# Side chains at the interface of a minibinder and a DUF1476 protein

The target is a DUF1476 domain-containing protein from Alphaproteobacteria.

Target sequence: MSTFDDRESAYENKFVHDEELRFKATARRNKLLGIWASEKLGFSGEKVDEYAKAVVVSDFEEPGDEDVIRKVMADLNAANTNVSETELREKLVALMGEAIQQIESGSK

Starting minibinder: PSYAEIFDELERRFGPGPREIFRELIGQPVYDDAVFDRFTAGLSEELRRPLYEIYRILRERLQ

This is the structural model for those sequences.
């Protein structure tokens, strides 16, 4: 399609920028998810930081978010928090938006 | 690419280690260059460069 060809350079630049932003935002998002889940789990102080780090590293194992979701759901279920997987997935989407916003507003 | 995909590729090219190094690094109380250097001592420059780029991003985003 000629329209695609005419926009190929702009598409490639936007694609690279969006991927870089997602890479940075994913780490921030996972930290934020860990903090949020820590409140549900009743953690405080250093335990919040330790848990958030555990959530961040859980993303290193397989592509996508299923490792993170599996870990956090297992922890929430073990603590009888009544948080559903649907709620967690919605929170993950919201926290991705927040992470992107923080990076864009913090600019650097 | 995702963090897992990057680590998969690095481990395919350079052997096992990068993923576990980052588990150790992220668990440290501080995230300075000395910590990075200590955990990557003996690795080739070809491997240390991409690891440092990942480290720079992670330490900035986790603070």
């Amino acid at each position: 399609m000629s329209t695609f060809d005419d926009r190929e350079s702009a598409y490639e630049n936007k694609f690279v920028h969006d991927e870089e932003l997602r890479f940075k935002a994913t780490a921030r998002r996972n930290k934020l998810l860990g903090i949020w889940a820590s409140e549900k789990l009743g953690f405080s102080g250093e335990k919040v930081d330790e848990y958030a780090k555990a959530v961040v590293v859980s993303d290193f194992e397989e592509p996508g978010d299923e490792d993170v979701i599996r870990k956090v759901m297992a922890d929430l279920n073990a603590a009888n928090t009544n948080v559903s997987e649907t709620e967690l997935r919605e929170k993950l989407v919201a926290l991705m938006g927040e992470a992107i916003q923080q990076i864009e507003s913090g600019s650097k | 690419p995702s963090y897992a995909e990057i680590f998969d590729e690095l481990e395919r090219r350079f052997g096992p280690g990068p993923r576990e190094i980052f588990r150790e690094l992220i668990g440290q109380p501080v995230y300075d260059d000395a910590v990075f250097d200590r955990f990557t001592a003996g690795l080739s420059e070809e491997l240390r460069r991409p690891l440092y780029e990942i480290y720079r991003i992670l330490r900035e985003r986790l603070q």

Every structure and binding effect described here is computed, and none has been measured.

## Helix 2 and the target's V57–E61 patch

The first variant is G27L, in the binder's helix 2, where the glycine only grazes target K53. Predicted affinity increases. The leucine lies against target K53 and V57, and binder R23 also reaches V57, although binder I26 loses touch with K53. The new side chain probably covers nonpolar surface that glycine leaves open. This variant becomes the incumbent, the design on which further mutations are made.

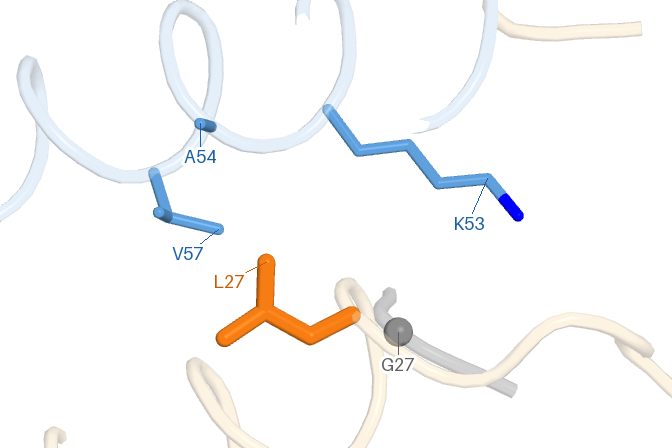
G27L beside target K53, A54 and V57, with the old residue gray, the new one orange and target residues blue. Each close-up shows one of several predicted models, with close polar atoms joined by dashes; some don't hold up in repeat predictions, and the text doesn't count them.

R23K changes an arginine that rests on target V57 and forms a salt bridge with target E61. The calculation favors it, and it joins G27L in the incumbent. Lysine keeps both interactions and adds contact with target F60, so its slimmer tip may fit more easily in this setting.

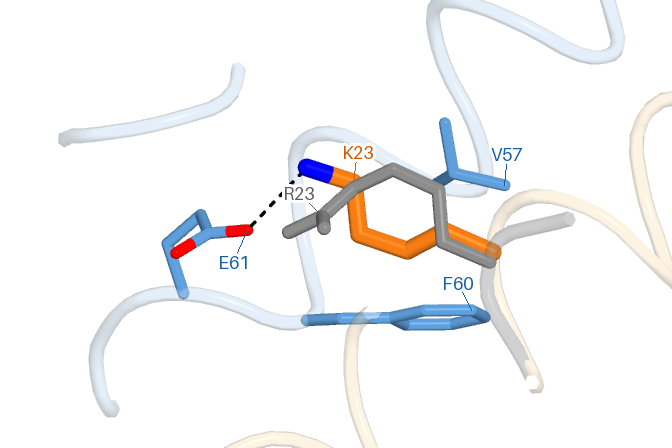
R23K with target V57, F60 and E61.

E5D+K23R+I26V restores that arginine and shortens two binder side chains: E5, which touches target P63, and I26, which lies over target V57 and F60. Predicted affinity decreases, so the incumbent stays. The aspartate retains P63, the valine keeps its partners and adds target V56, and the arginine gives up F60. That loss could contribute, but the three effects cannot be separated.

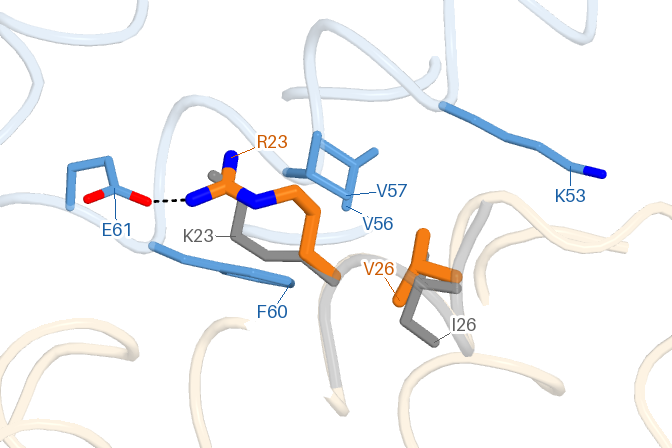
I26V and K23R near target V56, V57, F60 and E61, with the old binder laid onto the new pose.

In F7L+R19K+K23E, all three original residues contact target F60. Binder R19 also hydrogen-bonds to its backbone, while binder K23 pairs with target E61. The variant is strongly disfavored by the calculation. No reliable binding arrangement emerges, so new contacts cannot be read. Placing a glutamate opposite E61 while trimming the side chains around F60 is a plausible cause, though no single mutation can be blamed.

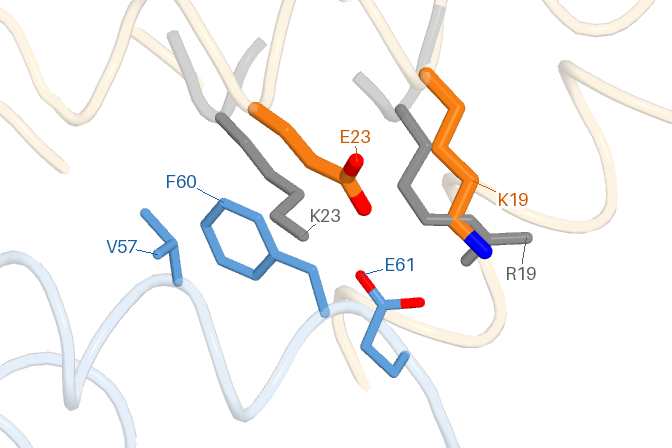
K23E and R19K near target V57, F60 and E61, with the variant laid onto the incumbent's pose.

## The loop after helix 2 and the binder's C-terminal end

P29W replaces a loop proline that just brushes target K53. Predicted affinity decreases sharply, and the binder cannot be placed on the target with confidence. Proline may hold the loop in shape, or tryptophan may be too bulky here; there are no dependable contacts to settle the question.

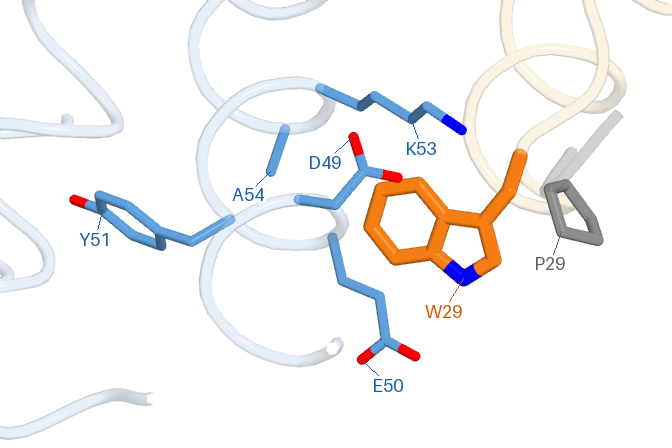
P29W near target D49, E50, K53 and A54, with the variant laid onto the incumbent's pose.

Y31Q+R61V+Q63K alters both regions. The loop tyrosine leans on target K53, and the terminal glutamine makes a backbone hydrogen bond to target K31. Binder R61, in helix 4, touches target I103 and the like-charged K24, and its backbone bonds to target R28. Predicted affinity is essentially unchanged, and the incumbent is kept. The valine settles against target K24, A27 and R28, and binder R56 gains a salt bridge to target E20. Position 63 keeps its backbone bond, but the new glutamine scarcely reaches K53, and binder L62 loses its own bond to K31. Gains and losses may cancel.

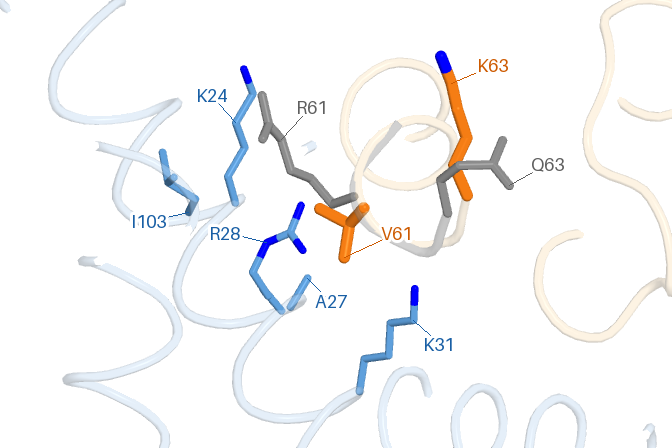
R61V and Q63K with target K24, A27, R28, K31 and I103.

F7I+L27I+R61L changes the same arginine, along with the phenylalanine on target F60 and the leucine on target K53 and V57. The calculation disfavors this by a wide margin. Binder L61 contacts target A27 and bonds through its backbone to target K31, but binder I7 hardly meets F60 and I27 has no persistent partner. The isoleucines, branched close to the backbone, may lack the necessary reach, although this variant cannot apportion the cost.

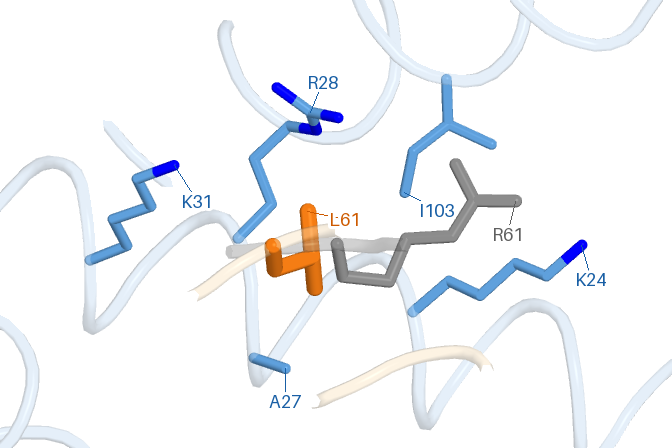
R61L with target K24, A27, R28, K31 and I103.

R61A, on its own, cuts back the arginine beside target K24 and I103. The calculation shows no real preference, and the mutation is not adopted. Alanine still touches K24 and keeps the backbone bond to target R28. The like-charge pairing with K24 disappears and binder R56 bridges to target E20, but the I103 contact goes and binder E60 now sits near the similarly negative E20. The long side chain appears dispensable.

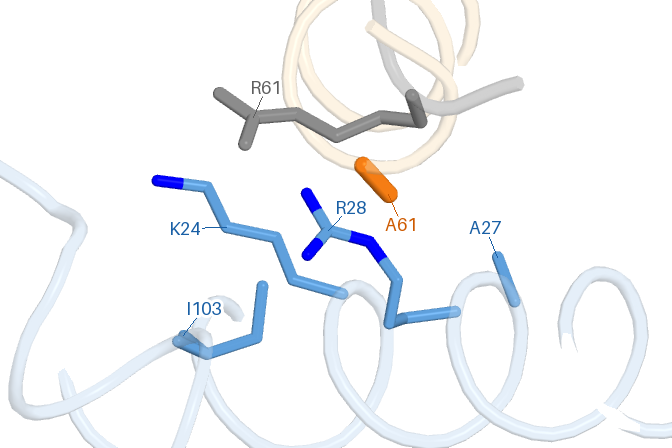
R61A with target K24, A27, R28 and I103.

## Around target F23 and F60

Y3N replaces a helix 1 tyrosine that lies among target F23, T26, A27 and F60 and hydrogen-bonds to the F23 backbone. The result is a large decrease in predicted affinity. Asparagine still touches both phenylalanines but loses T26, A27 and the hydrogen bond. Binder I54 and L58 come into contact with F23, evidently without compensating. A small polar amide is probably a poor filler for this largely nonpolar site.

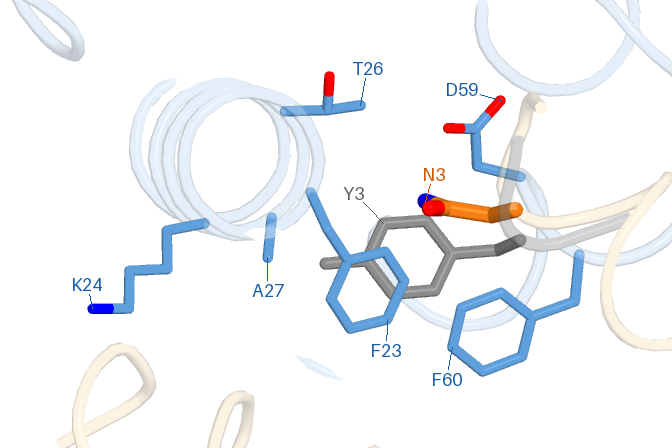
Y3N among target F23, T26, A27 and F60.

F22M+K23R+R61A combines a change to the helix 2 phenylalanine on target F60 with mutations of the lysine beside target V57, F60 and E61 and the arginine beside target K24. Predicted affinity increases, and all three pass into the incumbent, which retains G27L. Methionine keeps the F60 contact, and this time binder R23 reaches F60 while holding V57 and E61. Binder A61 rests on target K24 and A27, and binder R56 pairs with target E20. Flexible methionine might give arginine room at F60, but F22M is not tested alone, so the gain belongs to the combination.

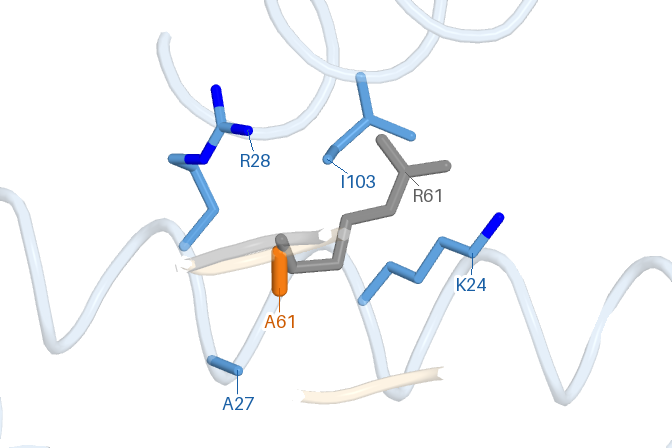
R61A near target K24, A27, R28 and I103, with the old binder laid onto the new pose.

S2W enlarges a serine near the binder's N-terminus that only skims target F23 and P63. Predicted affinity holds level, and serine stays. The tryptophan lies on target P63 and G64, while binder P1 picks up F23. Contact along this loop may be too exposed to add much.

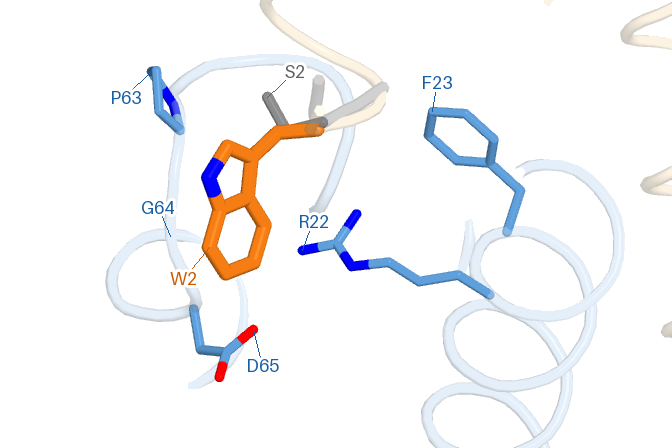
S2W with target F23, P63 and G64.

F7S swaps the helix 1 ring that meets target F60 for a small polar side chain. It is disfavored by the calculation. Serine makes no lasting target contact, binder L58 leaves F60, and binder Y3 loses its hydrogen bond to target F23, although binder I54 and L58 gain contact with F23. The phenylalanine seems both to cover F60 and to help position its neighbors, consistent with the decreases in predicted affinity for the combinations containing F7L and F7I.

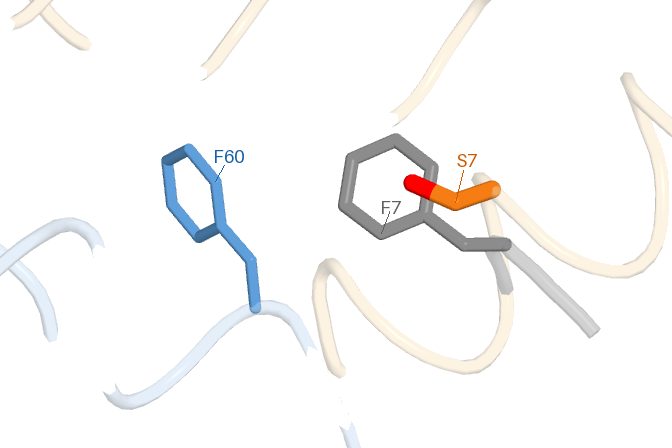
F7S beside target F60.

## Helix 4 and the edges of the interface

E53P puts proline into helix 4, replacing a glutamate that touches target F15. The calculation rates the two about equally, leaving the incumbent in place. The F15 contact vanishes, while binder Y31 gains packing and a hydrogen bond with target K53. Proline often strains a helix, and the contacts do not clearly explain why it is tolerated here.

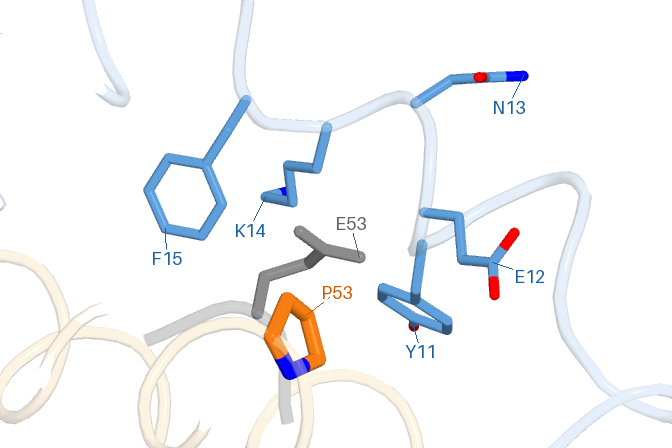
E53P with target residues Y11 through F15.

Next door, Y52L changes a tyrosine with no consistent target partner. Predicted affinity hardly moves, and the mutation is not retained. Leucine finds no partner either, and although binder Y31 gains contact with target K53, position 52 appears to contribute little to the interface.

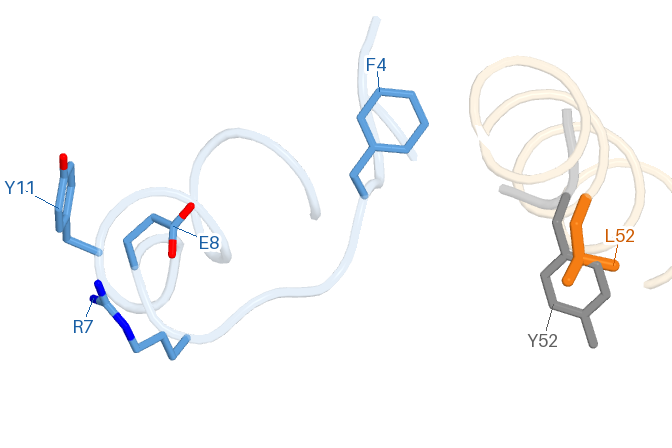
Y52L with target F4, R7, E8 and Y11.

A4Q+R48V+E60L involves a helix 1 alanine tucked against target E61, E62 and P63, a helix 4 arginine without a regular target contact, and a glutamate salt-bridged to target K24. Predicted affinity decreases. Glutamine hydrogen-bonds to the backbone of target D59 and E62 but no longer packs against E61, and binder E5 loses P63. Valine remains unengaged, while leucine touches K24 without the salt bridge. Crowding at the target loop or the missing charge pair could be responsible; in either case, extra hydrogen bonds do not guarantee a gain.

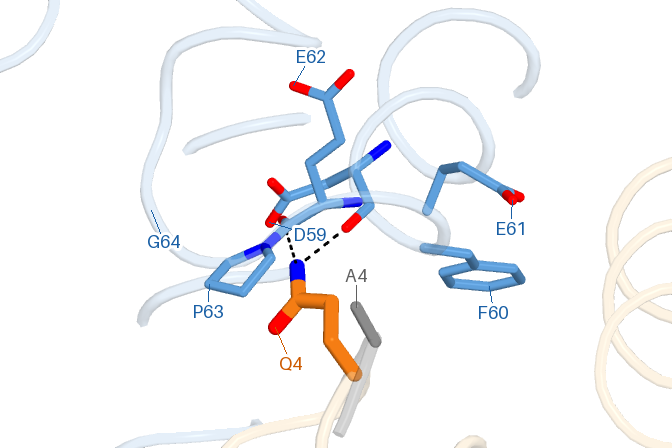
A4Q with target D59, E61, E62 and P63.

E60D shortens that same glutamate, which also sits near target E20 and makes a backbone hydrogen bond to target R28. The variant is neither favored nor disfavored, so glutamate remains. Aspartate keeps the K24 salt bridge, adds one to target K108 and avoids E20, but loses the R28 bond. This looks like an even trade between two acids.

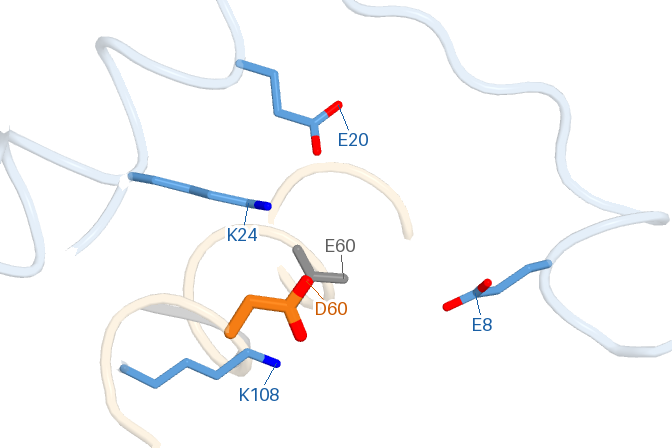
E60D with target E20, K24 and K108.

## Side chains facing target V57 and F23

L27I, now made alone, moves the branch point of the side chain lying on target K53 and V57. There is no appreciable change in predicted affinity, and leucine is kept. Isoleucine makes only glancing contact with both, and binder R23 slips off target F60, so the contacts do not explain the tolerance. The result shifts suspicion in F7I+L27I+R61L toward the other mutations, though the background differs.

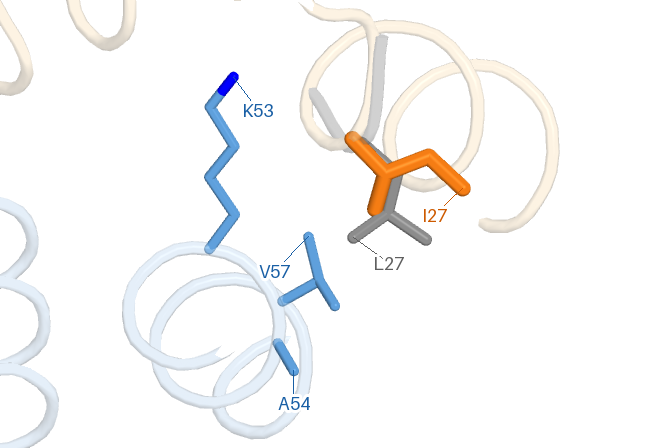
L27I with target K53, A54 and V57.

Y3F removes the hydroxyl from the tyrosine that contacts target F23, T26 and F60 and bonds to the F23 backbone. Predicted affinity stays about the same, and the incumbent stands. Phenylalanine loses the hydrogen bond and T26 but packs against target F23, A27 and F60. Set beside Y3N, this suggests that the ring matters much more than the hydrogen bond.

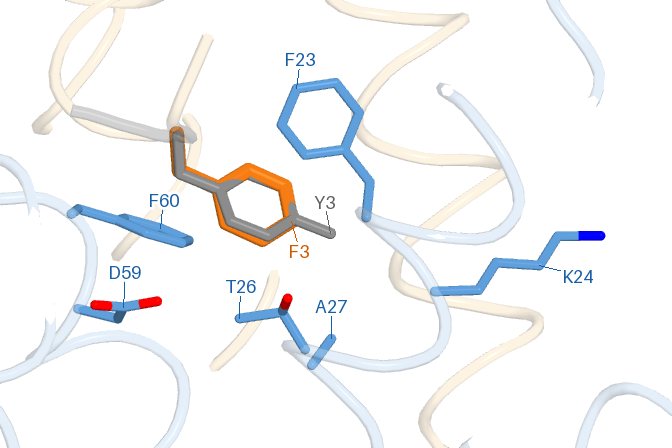
Y3F among target F23, T26, A27 and F60.

I6K introduces a charge where a helix 1 isoleucine meets target F15 and F23. The calculation is indifferent, and isoleucine remains. Lysine keeps F23, presumably through its hydrocarbon stem, and forms a salt bridge with target E19 that may offset the loss of F15.

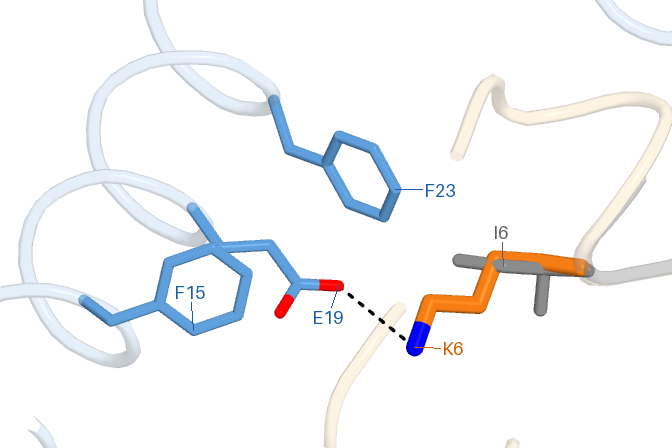
I6K with target F15, E19 and F23.

## The interface as a whole

The best design of the series carries F22M+G27L+R61A, with position 23 back at its original arginine. The calculation strongly favors it over the starting design and models its interface with confidence.

Final sequence: PSYAEIFDELERRFGPGPREIMRELILQPVYDDAVFDRFTAGLSEELRRPLYEIYRILREALQ

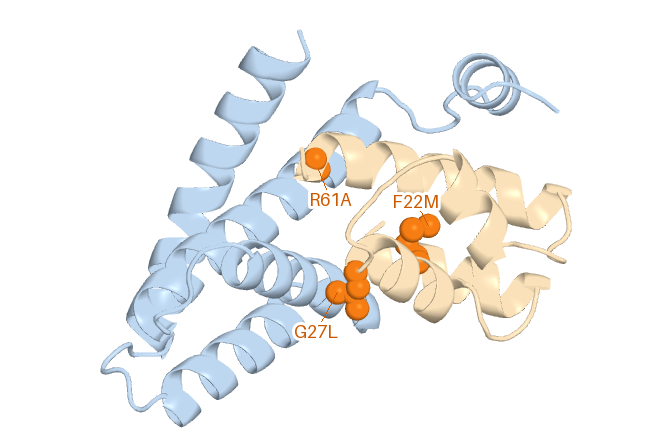
The final complex, with the target pale blue, the binder pale orange and side chains that differ from the start shown as orange spheres.

The predictions favor a binder that covers target F23, V57 and F60 with nonpolar side chains. On helix 1, that means an aromatic ring at binder position 3, either tyrosine or phenylalanine, and phenylalanine at 7. On helix 2, leucine is preferred to glycine at 27, with isoleucine tolerated as a single change, and methionine at 22 is part of the best combination. Binder position 23 suits a long, positive side chain that lies across target V57 and F60 and pairs with E61; either lysine or arginine can do this, apparently depending on its neighbors.

The edges are more permissive. Binder position 61 can be as small as alanine, 60 accepts either acid opposite target K24, and 2, 6, 52 and 53 each tolerate the substitution tried without a predicted gain.

The calculations argue against small polar residues at binder positions 3 and 7 and against tryptophan in place of binder P29. An acid facing target E61, a larger residue at binder position 4 and loss of the acid at 60 also deserve caution, although those warnings rest only on variants with several mutations.